# Editing a nanobody against a Frankiaceae DUF3303 protein

The starting design was a 123-residue nanobody that sat against a helix and the following loop of a DUF3303 domain-containing protein from Frankiaceae.

Target: MATYILCHRHEPAECRFAFAAWRGFDSPLRHGRALASCGRNGQAADARHTIFWTVEAADASAALGYLPAYLTSRTEVVHVAEVPIP

Starting nanobody: QVQLVESGGGLAKPGGSLRLSCVATGTLGSLSGRGWYRQAPGKDRELVAEIDSDGETLYADSVKGRFTISRDDAKNAVYLQMSDLKSEDTAVYYCNIDPGSRRYEFLGSEDYWGQGTRVTVSS

The two are predicted to dock like this:
Amino acid sequence: MATYILCHRHEPAECRFAFAAWRGFDSPLRHGRALASCGRNGQAADARHTIFWTVEAADASAALGYLPAYLTSRTEVVHVAEVPIP
Amino acid sequence: QVQLVESGGGLAKPGGSLRLSCVATGTLGSLSGRGWYRQAPGKDRELVAEIDSDGETLYADSVKGRFTISRDDAKNAVYLQMSDLKSEDTAVYYCNIDPGSRRYEFLGSEDYWGQGTRVTVSS
Repeated sequence: MATYILCHRHEPAECRFAFAAWRGFDSPLRHGRALASCGRNGQAADARHTIFWTVEAADASAALGYLPAYLTSRTEVVHVAEVPIP
Repeated sequence: QVQLVESGGGLAKPGGSLRLSCVATGTLGSLSGRGWYRQAPGKDRELVAEIDSDGETLYADSVKGRFTISRDDAKNAVYLQMSDLKSEDTAVYYCNIDPGSRRYEFLGSEDYWGQGTRVTVSS
């Protein structure tokens, strides 16, 4: 098992679809919380929306399995670990 | 309370077409969106198409260019025109309302799904 950050991005116009895609999808991430830029006025006005999750998975492919299909093709998977900052 | 009843499924050959219908009892509201979902055997349910109260549409990547969602508010209906069908489109299709428009209060905190309509595409 390793720790991954799921870095999802979508165009502002796609935001409604990105959240609707969760319906009927079985995932431990449902009904939880995530950090997202969606709906933040005056923040990164020219940027795509971002949503981040931290998950534990066997590999990057398993990490993407936490997300419904629409989101997986729009999500970067970053393998992470804690490091000391001097 | 709103009840959604799907119909129009059936057997099709690859490259064929089908038109799905969803008729609701009760009031869907002018601000609520409408969506079609599908669930293939052994897979999770996935969102296929959505149309909002302004008529704006969005599609899953796998069906874009082949499927068209439409609505008829006078009939409390939502339609999915499916063209250029592929074996991968085989699934039970469900309609549902957009959660961003309204909470699904008739089932408390859980999603409500009807019986759906079965689409089979076989070569």

Numbering is sequential along each chain, with no antibody scheme applied. All structures and outcomes here were computed, and none was confirmed by experiment.

The nanobody's Glu50 and Asp52 (CDR2) and Asp98 (CDR3) formed salt bridges with the target's Arg16. Its framework Leu47 covered target Phe17, Ala20 and Ala21, while its Tyr37, Trp113 and CDR3 surrounded target Arg23. Each mutant was compared with the template, the best design up to that point.

## Edits at Asp98, Pro99 and Tyr104

Histidine in place of Asp98, glutamine in place of Pro99 and leucine in place of Tyr104, all in CDR3, were predicted to weaken binding. The salt bridge from 98 to target Arg16 and the hydrogen bond from 104 to target Arg23 disappeared. Leu104 found the target's Cys15 and His49, apparently without repaying those losses.

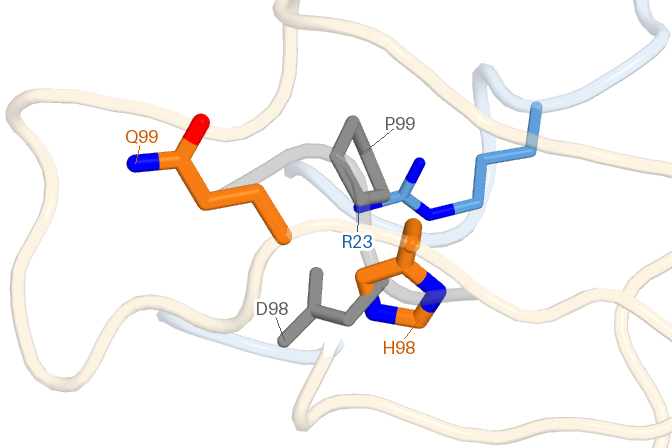
His98 and Gln99 near target Arg23, with the old binder overlaid on the new pose; old side chains are gray, new ones orange and target residues blue. Dashes in these pictures mark polar contacts in a single prediction; the text goes by what most predictions agree on, which may be fewer bonds.

## Edits at Glu50, Asp52, Leu58 and Pro99

With asparagine in place of both Glu50 and Asp52, phenylalanine in place of Leu58 and leucine in place of Pro99, the mutant ranked worse. Phe58 spread onto target Ala13 and Glu14, but Leu99 left the interface. Neutralizing both CDR2 acids removed their salt bridges to target Arg16, a plausible cost.

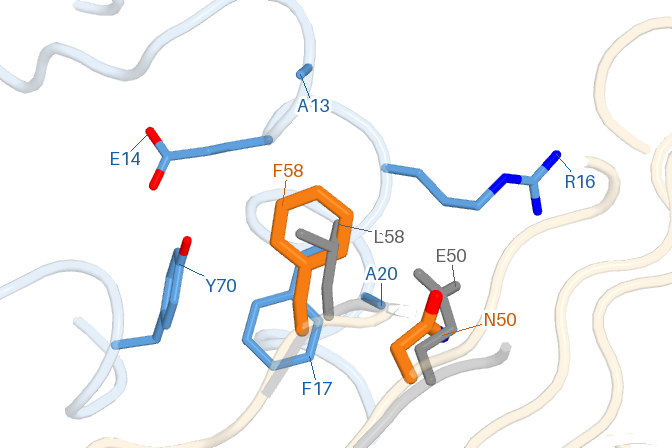
Phe58 and Asn50 with target Ala13, Glu14, Arg16, Phe17, Ala20 and Tyr70.

## Edits at Arg34, Glu50, Arg102 and Asp111

Lysine in place of Arg34, asparagine in place of Glu50, serine in place of Arg102 and asparagine in place of Asp111 were predicted to strengthen binding. This became the template. Asn50 hydrogen-bonded to target Arg16, this time with Asp52 still charged. The nanobody's Phe106 reached target Phe19, and its Glu110 paired with target Arg30. Residues 34, 102 and 111 made no lasting contact, and no single edit could be credited.

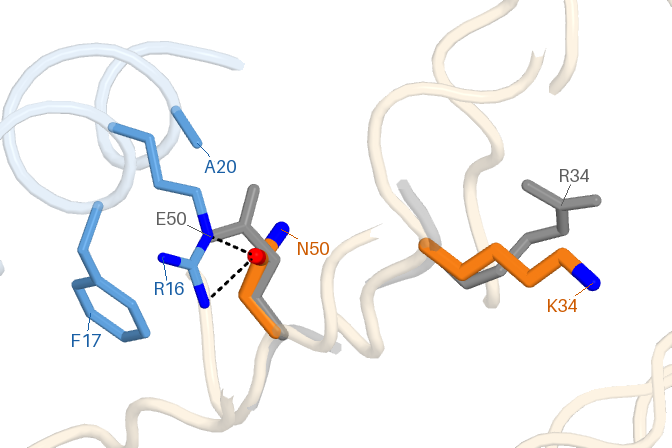
Asn50 and Lys34 with target Arg16, Phe17 and Ala20.

## Edits at Asp52, Phe106 and Ser109

Glutamate in place of Asp52, proline in place of Phe106 and asparagine in place of Ser109 made binding less likely, by the model. The longer Glu52 lost the salt bridge to target Arg16, although the nanobody's Asp54 formed one. CDR3 gave up Phe106's packing against target Phe19 and Arg23, along with Ser109's hydrogen bond to that arginine.

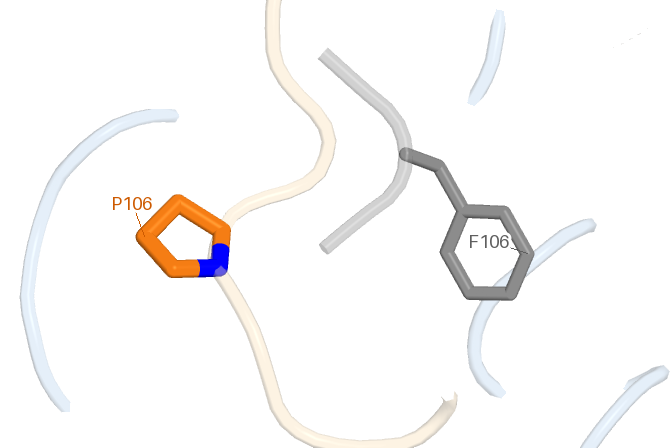
Pro106, with the old binder overlaid on the new pose and no target residue near enough to draw.

## Edits at Leu58, Asp98 and Ser109

Alanine in place of Leu58, asparagine in place of Asp98 and methionine in place of Ser109 ranked far worse. The complex was too uncertain for its contacts to be read. In the template, Leu58 had covered target Glu14 and Phe17, Asp98 had paired with target Arg23, and Ser109 had hydrogen-bonded to it, so both regions may have suffered.

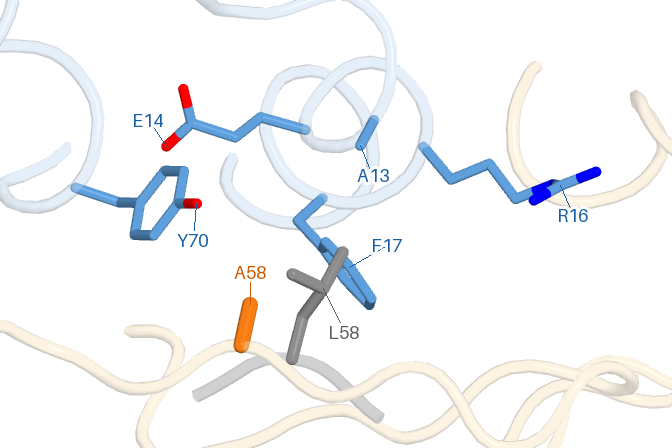
Ala58 with target Ala13, Glu14, Arg16, Phe17 and Tyr70.

## Edits at Leu58, Tyr59, Tyr104 and Leu107

The next mutant had isoleucine in place of both Leu58 and Leu107, glutamine in place of Tyr59 and histidine in place of Tyr104. The combination was predicted to be deleterious. Ile58 kept the leucine's contacts and added target Tyr70. The clearer loss was at 104, where the smaller, more polar histidine abandoned target Phe19 and Cys38.

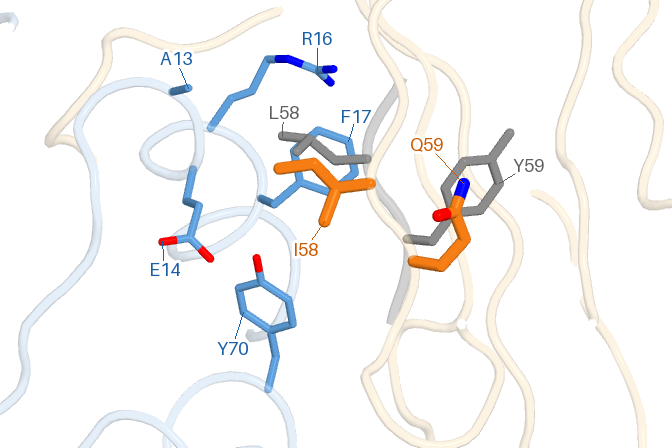
Ile58 and Gln59 with target Ala13, Glu14, Arg16, Phe17 and Tyr70.

## Edits at Leu28, Gly33 and Gly55

Valine in place of Leu28, tryptophan in place of Gly33 and leucine in place of Gly55 were predicted to be beneficial, and all were carried forward. Only Trp33, in CDR1, touched the target, resting on Ala20, whose small side chain leaves room for a ring. The nanobody's Leu107 and Asn111 also settled against target Arg23. This packing may have outweighed the loss of Asn50's hydrogen bond and Glu110's salt bridge.

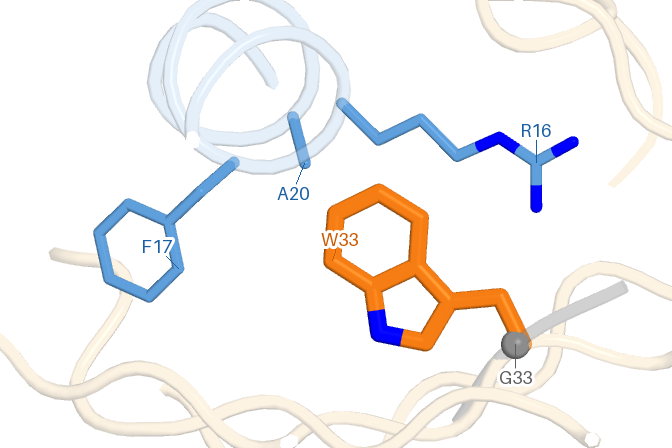
Trp33 with target Arg16, Phe17 and Ala20.

## Edits at Trp33, Ser102, Arg103 and Phe106

Isoleucine in place of Trp33, threonine in place of Ser102, leucine in place of Arg103 and glutamine in place of Phe106 were predicted to weaken binding greatly. The nanobody shifted, and its Arg45 lost a backbone hydrogen bond to target Gly24. Leu103 gained target Cys15 and Phe19, but Ile33 moved from target Ala20 to Arg16, and Gln106 made no stable contact. Losing both aromatic side chains may have unsettled the pose.

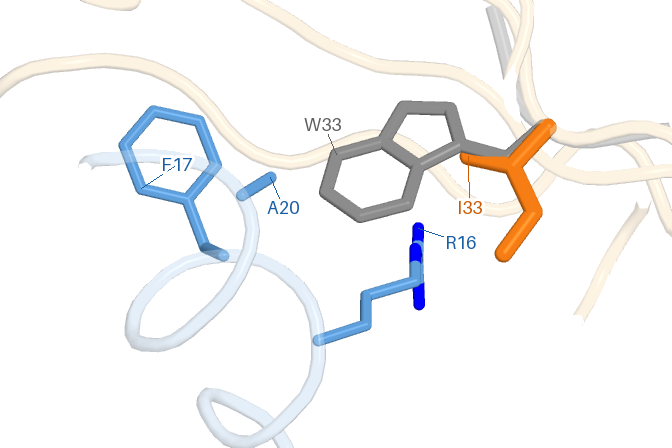
Ile33 with target Arg16, Phe17 and Ala20.

## Edits at Asp98, Ser102 and Tyr104

Asparagine in place of both Asp98 and Ser102, with phenylalanine in place of Tyr104, left the nanobody far less likely to bind, by the model. Residues 102 and 104 had only grazed target Arg16, whereas Asp98 had held a salt bridge to target Arg23. Asparagine has nearly the same shape but no charge, which suggested that the charge mattered.

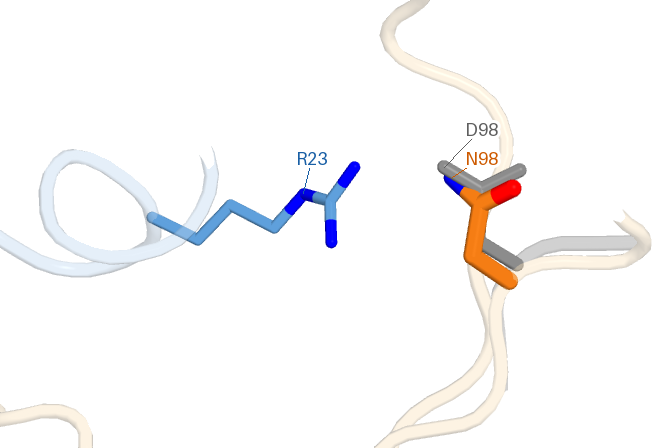
Asn98 with target Arg23.

## Edits at Tyr104, Gly108 and Asn111

A mutant with phenylalanine in place of Tyr104, asparagine in place of Gly108 and isoleucine in place of Asn111 ranked worse. Phe104 reached target Phe19, and Ile111 stayed against target Arg23. That arginine, however, lost Gly108's backbone hydrogen bond and Leu107's packing, perhaps because the loop relied on glycine's flexibility.

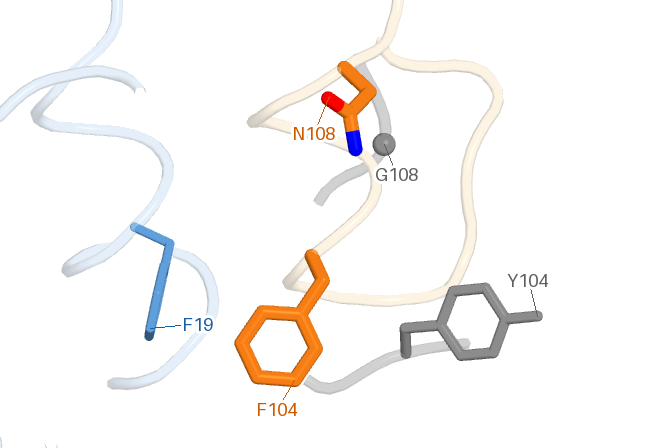
Phe104 and Asn108 with target Phe19, the old binder overlaid on the new pose.

## Edits at Thr57, Gly100 and Arg103

Proline in place of Thr57, serine in place of Gly100 and leucine in place of Arg103 ranked better, giving a new template. Arg103 had merely brushed the like-charged target Arg16, while Leu103 lay against it and the neighbouring Cys15 and Phe19. The pose shifted, restoring Asn50's hydrogen bond and taking Trp33 off target Ala20. Leucine suited this largely nonpolar patch, but it had also appeared in a much poorer mutant, so context probably mattered.

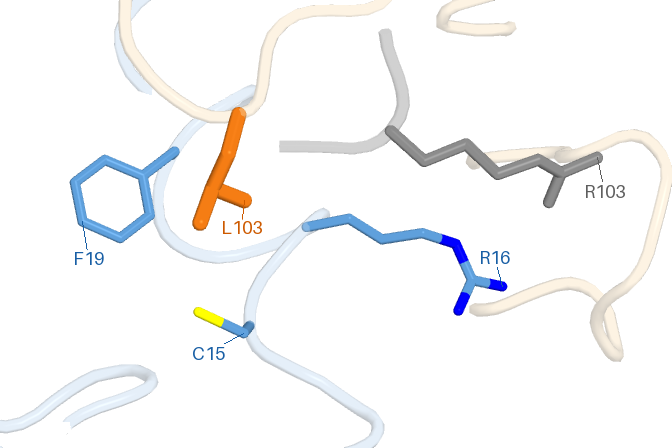
Leu103 with target Cys15, Arg16 and Phe19.

## Edits at Pro57, Leu58 and Asp98

Serine in place of Pro57, proline in place of Leu58 and glycine in place of Asp98 were predicted to be strongly deleterious. Pro58 kept target Phe17 but lost Glu14 and Arg16. Gly98 could not pair with target Arg23, and although the nanobody's Asp52 did so instead, framework hydrogen bonds to target Gly24 and Asp26 disappeared.

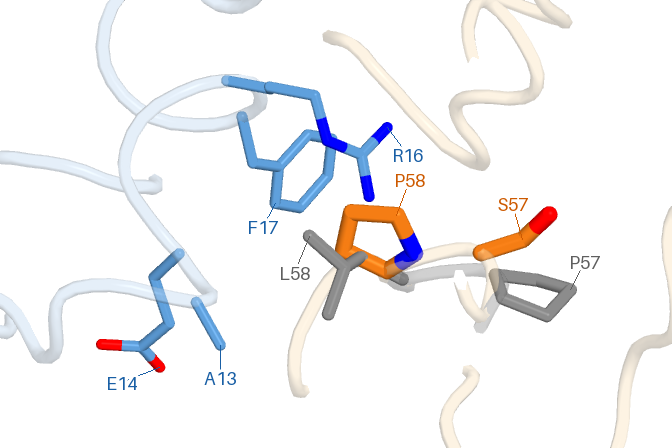
Pro58 and Ser57 with target Ala13, Glu14, Arg16 and Phe17.

## Edits at Asn50, Tyr104 and Glu105

The model judged binding less likely with phenylalanine in place of Asn50, glutamine in place of Tyr104 and aspartate in place of Glu105. Phe50 added packing against target Ala20 but could not hydrogen-bond to Arg16. Gln104 left target Phe19, and Asp105, perhaps too short, lost the salt bridge to target Arg23.

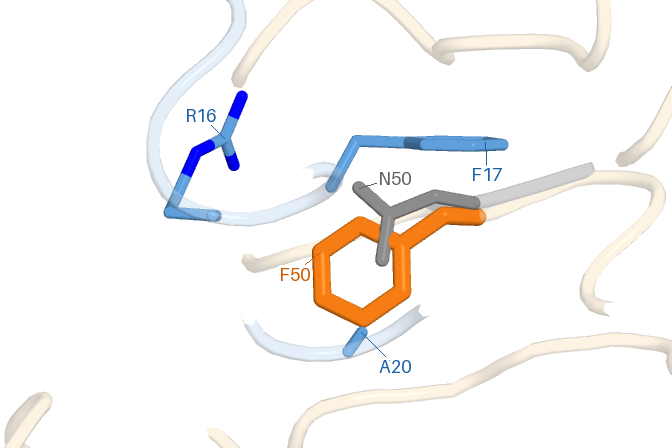
Phe50 with target Arg16, Phe17 and Ala20.

## Edits at Leu55, Glu56, Leu58 and Tyr104

Phenylalanine in place of Leu55, arginine in place of Glu56, tyrosine in place of Leu58 and leucine in place of Tyr104 were predicted to weaken binding. All three edited CDR2 positions let go of target Arg16, possibly through added bulk and charge repulsion, though Trp33 and CDR3 made new contacts with it. Leu104 lost target Phe19.

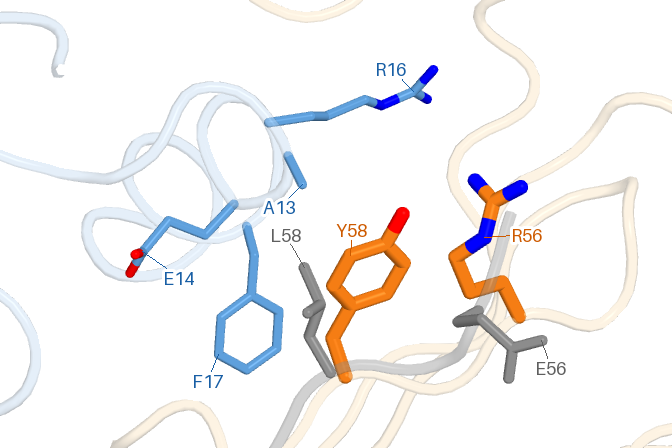
Tyr58 and Arg56 with target Ala13, Glu14, Arg16 and Phe17.

## Edits at Asn50, Asp98 and Tyr104

Tyrosine in place of both Asn50 and Asp98, with isoleucine in place of Tyr104, ranked worse. Tyr50 still lay against target Arg16 and Phe17, but without the hydrogen bond. Tyr98 lost target Arg23 and Ile104 lost target Phe19. A regained salt bridge from Asp52 to target Arg16 apparently did not compensate.

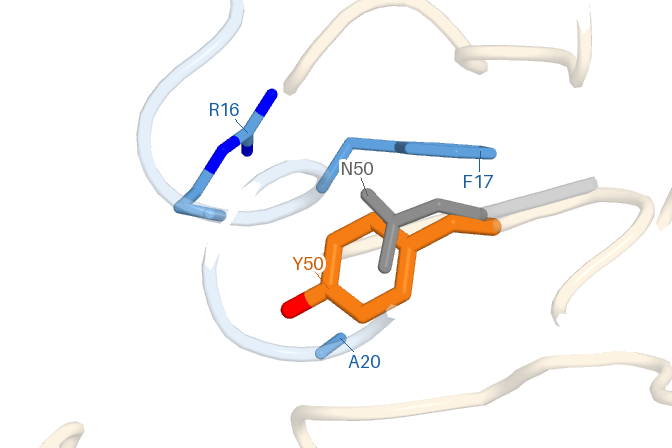
Tyr50 with target Arg16, Phe17 and Ala20.

## Edits at Glu56, Asn96 and Leu103

Aspartate in place of Glu56, phenylalanine in place of Asn96 and glutamate in place of Leu103 were predicted to be deleterious. Asp56 lost the backbone hydrogen bond to target Arg16, and Phe96 traded a hydrogen bond to target Arg23 for packing. Glu103 left the target's Cys15, Arg16 and Phe19, consistent with that patch preferring a nonpolar partner.

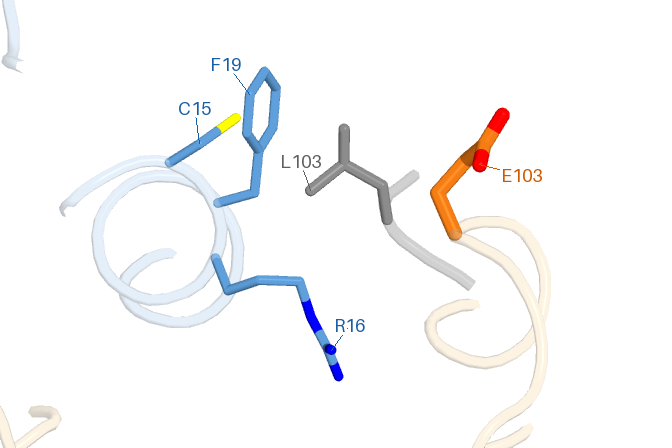
Glu103 with target Cys15, Arg16 and Phe19.

## The final design and what the target wants

The best design was the mutant that introduced Pro57, Ser100 and Leu103, retaining Val28, Trp33, Lys34, Asn50, Leu55, Ser102 and Asn111 from earlier templates. It ranked far better than the start, with a confidently predicted interface.

Final nanobody: QVQLVESGGGLAKPGGSLRLSCVATGTVGSLSWKGWYRQAPGKDRELVANIDSDLEPLYADSVKGRFTISRDDAKNAVYLQMSDLKSEDTAVYYCNIDPSSSLYEFLGSENYWGQGTRVTVSS

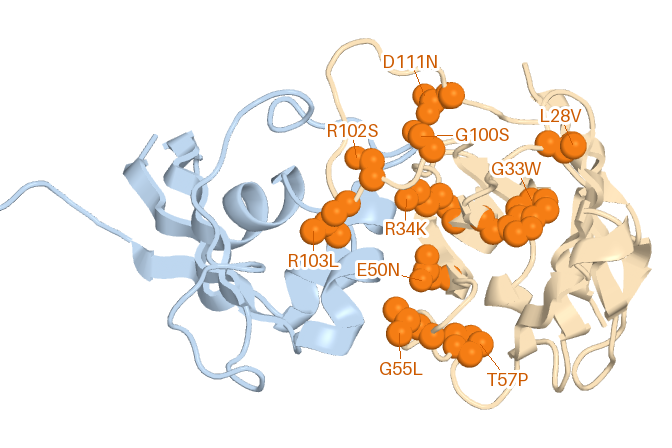
The whole final complex, with the target pale blue, the nanobody pale orange and side chains that differ from the start as orange spheres.

Because edits always came in groups, the preferences at single positions are inferences. The predictions favor a nanobody that engages both of the target's central arginines. Target Arg23 took salt bridges from Asp98 and Glu105 and a hydrogen bond from Asn96, framed by Tyr37 and Trp113. Target Arg16 took hydrogen bonds from Asn50 and the backbone of Glu56, with Asp52 and Leu55 alongside.

The target's exposed phenylalanines were best matched by nonpolar surface: Leu47 and Leu58 against Phe17, and Leu103 and Tyr104 against Phe19. The nanobody's framework Asp44 and Arg45 held the target's Gly24 to Asp26 loop, and its Asp61 paired with target Arg74.

Above all, the predictions favor keeping the acid at 98 and the leucine at 58, since every mutant that replaced either ranked lower. They also argue against aromatic rings at 50, a charge at 103, and replacing Tyr104 or Phe106.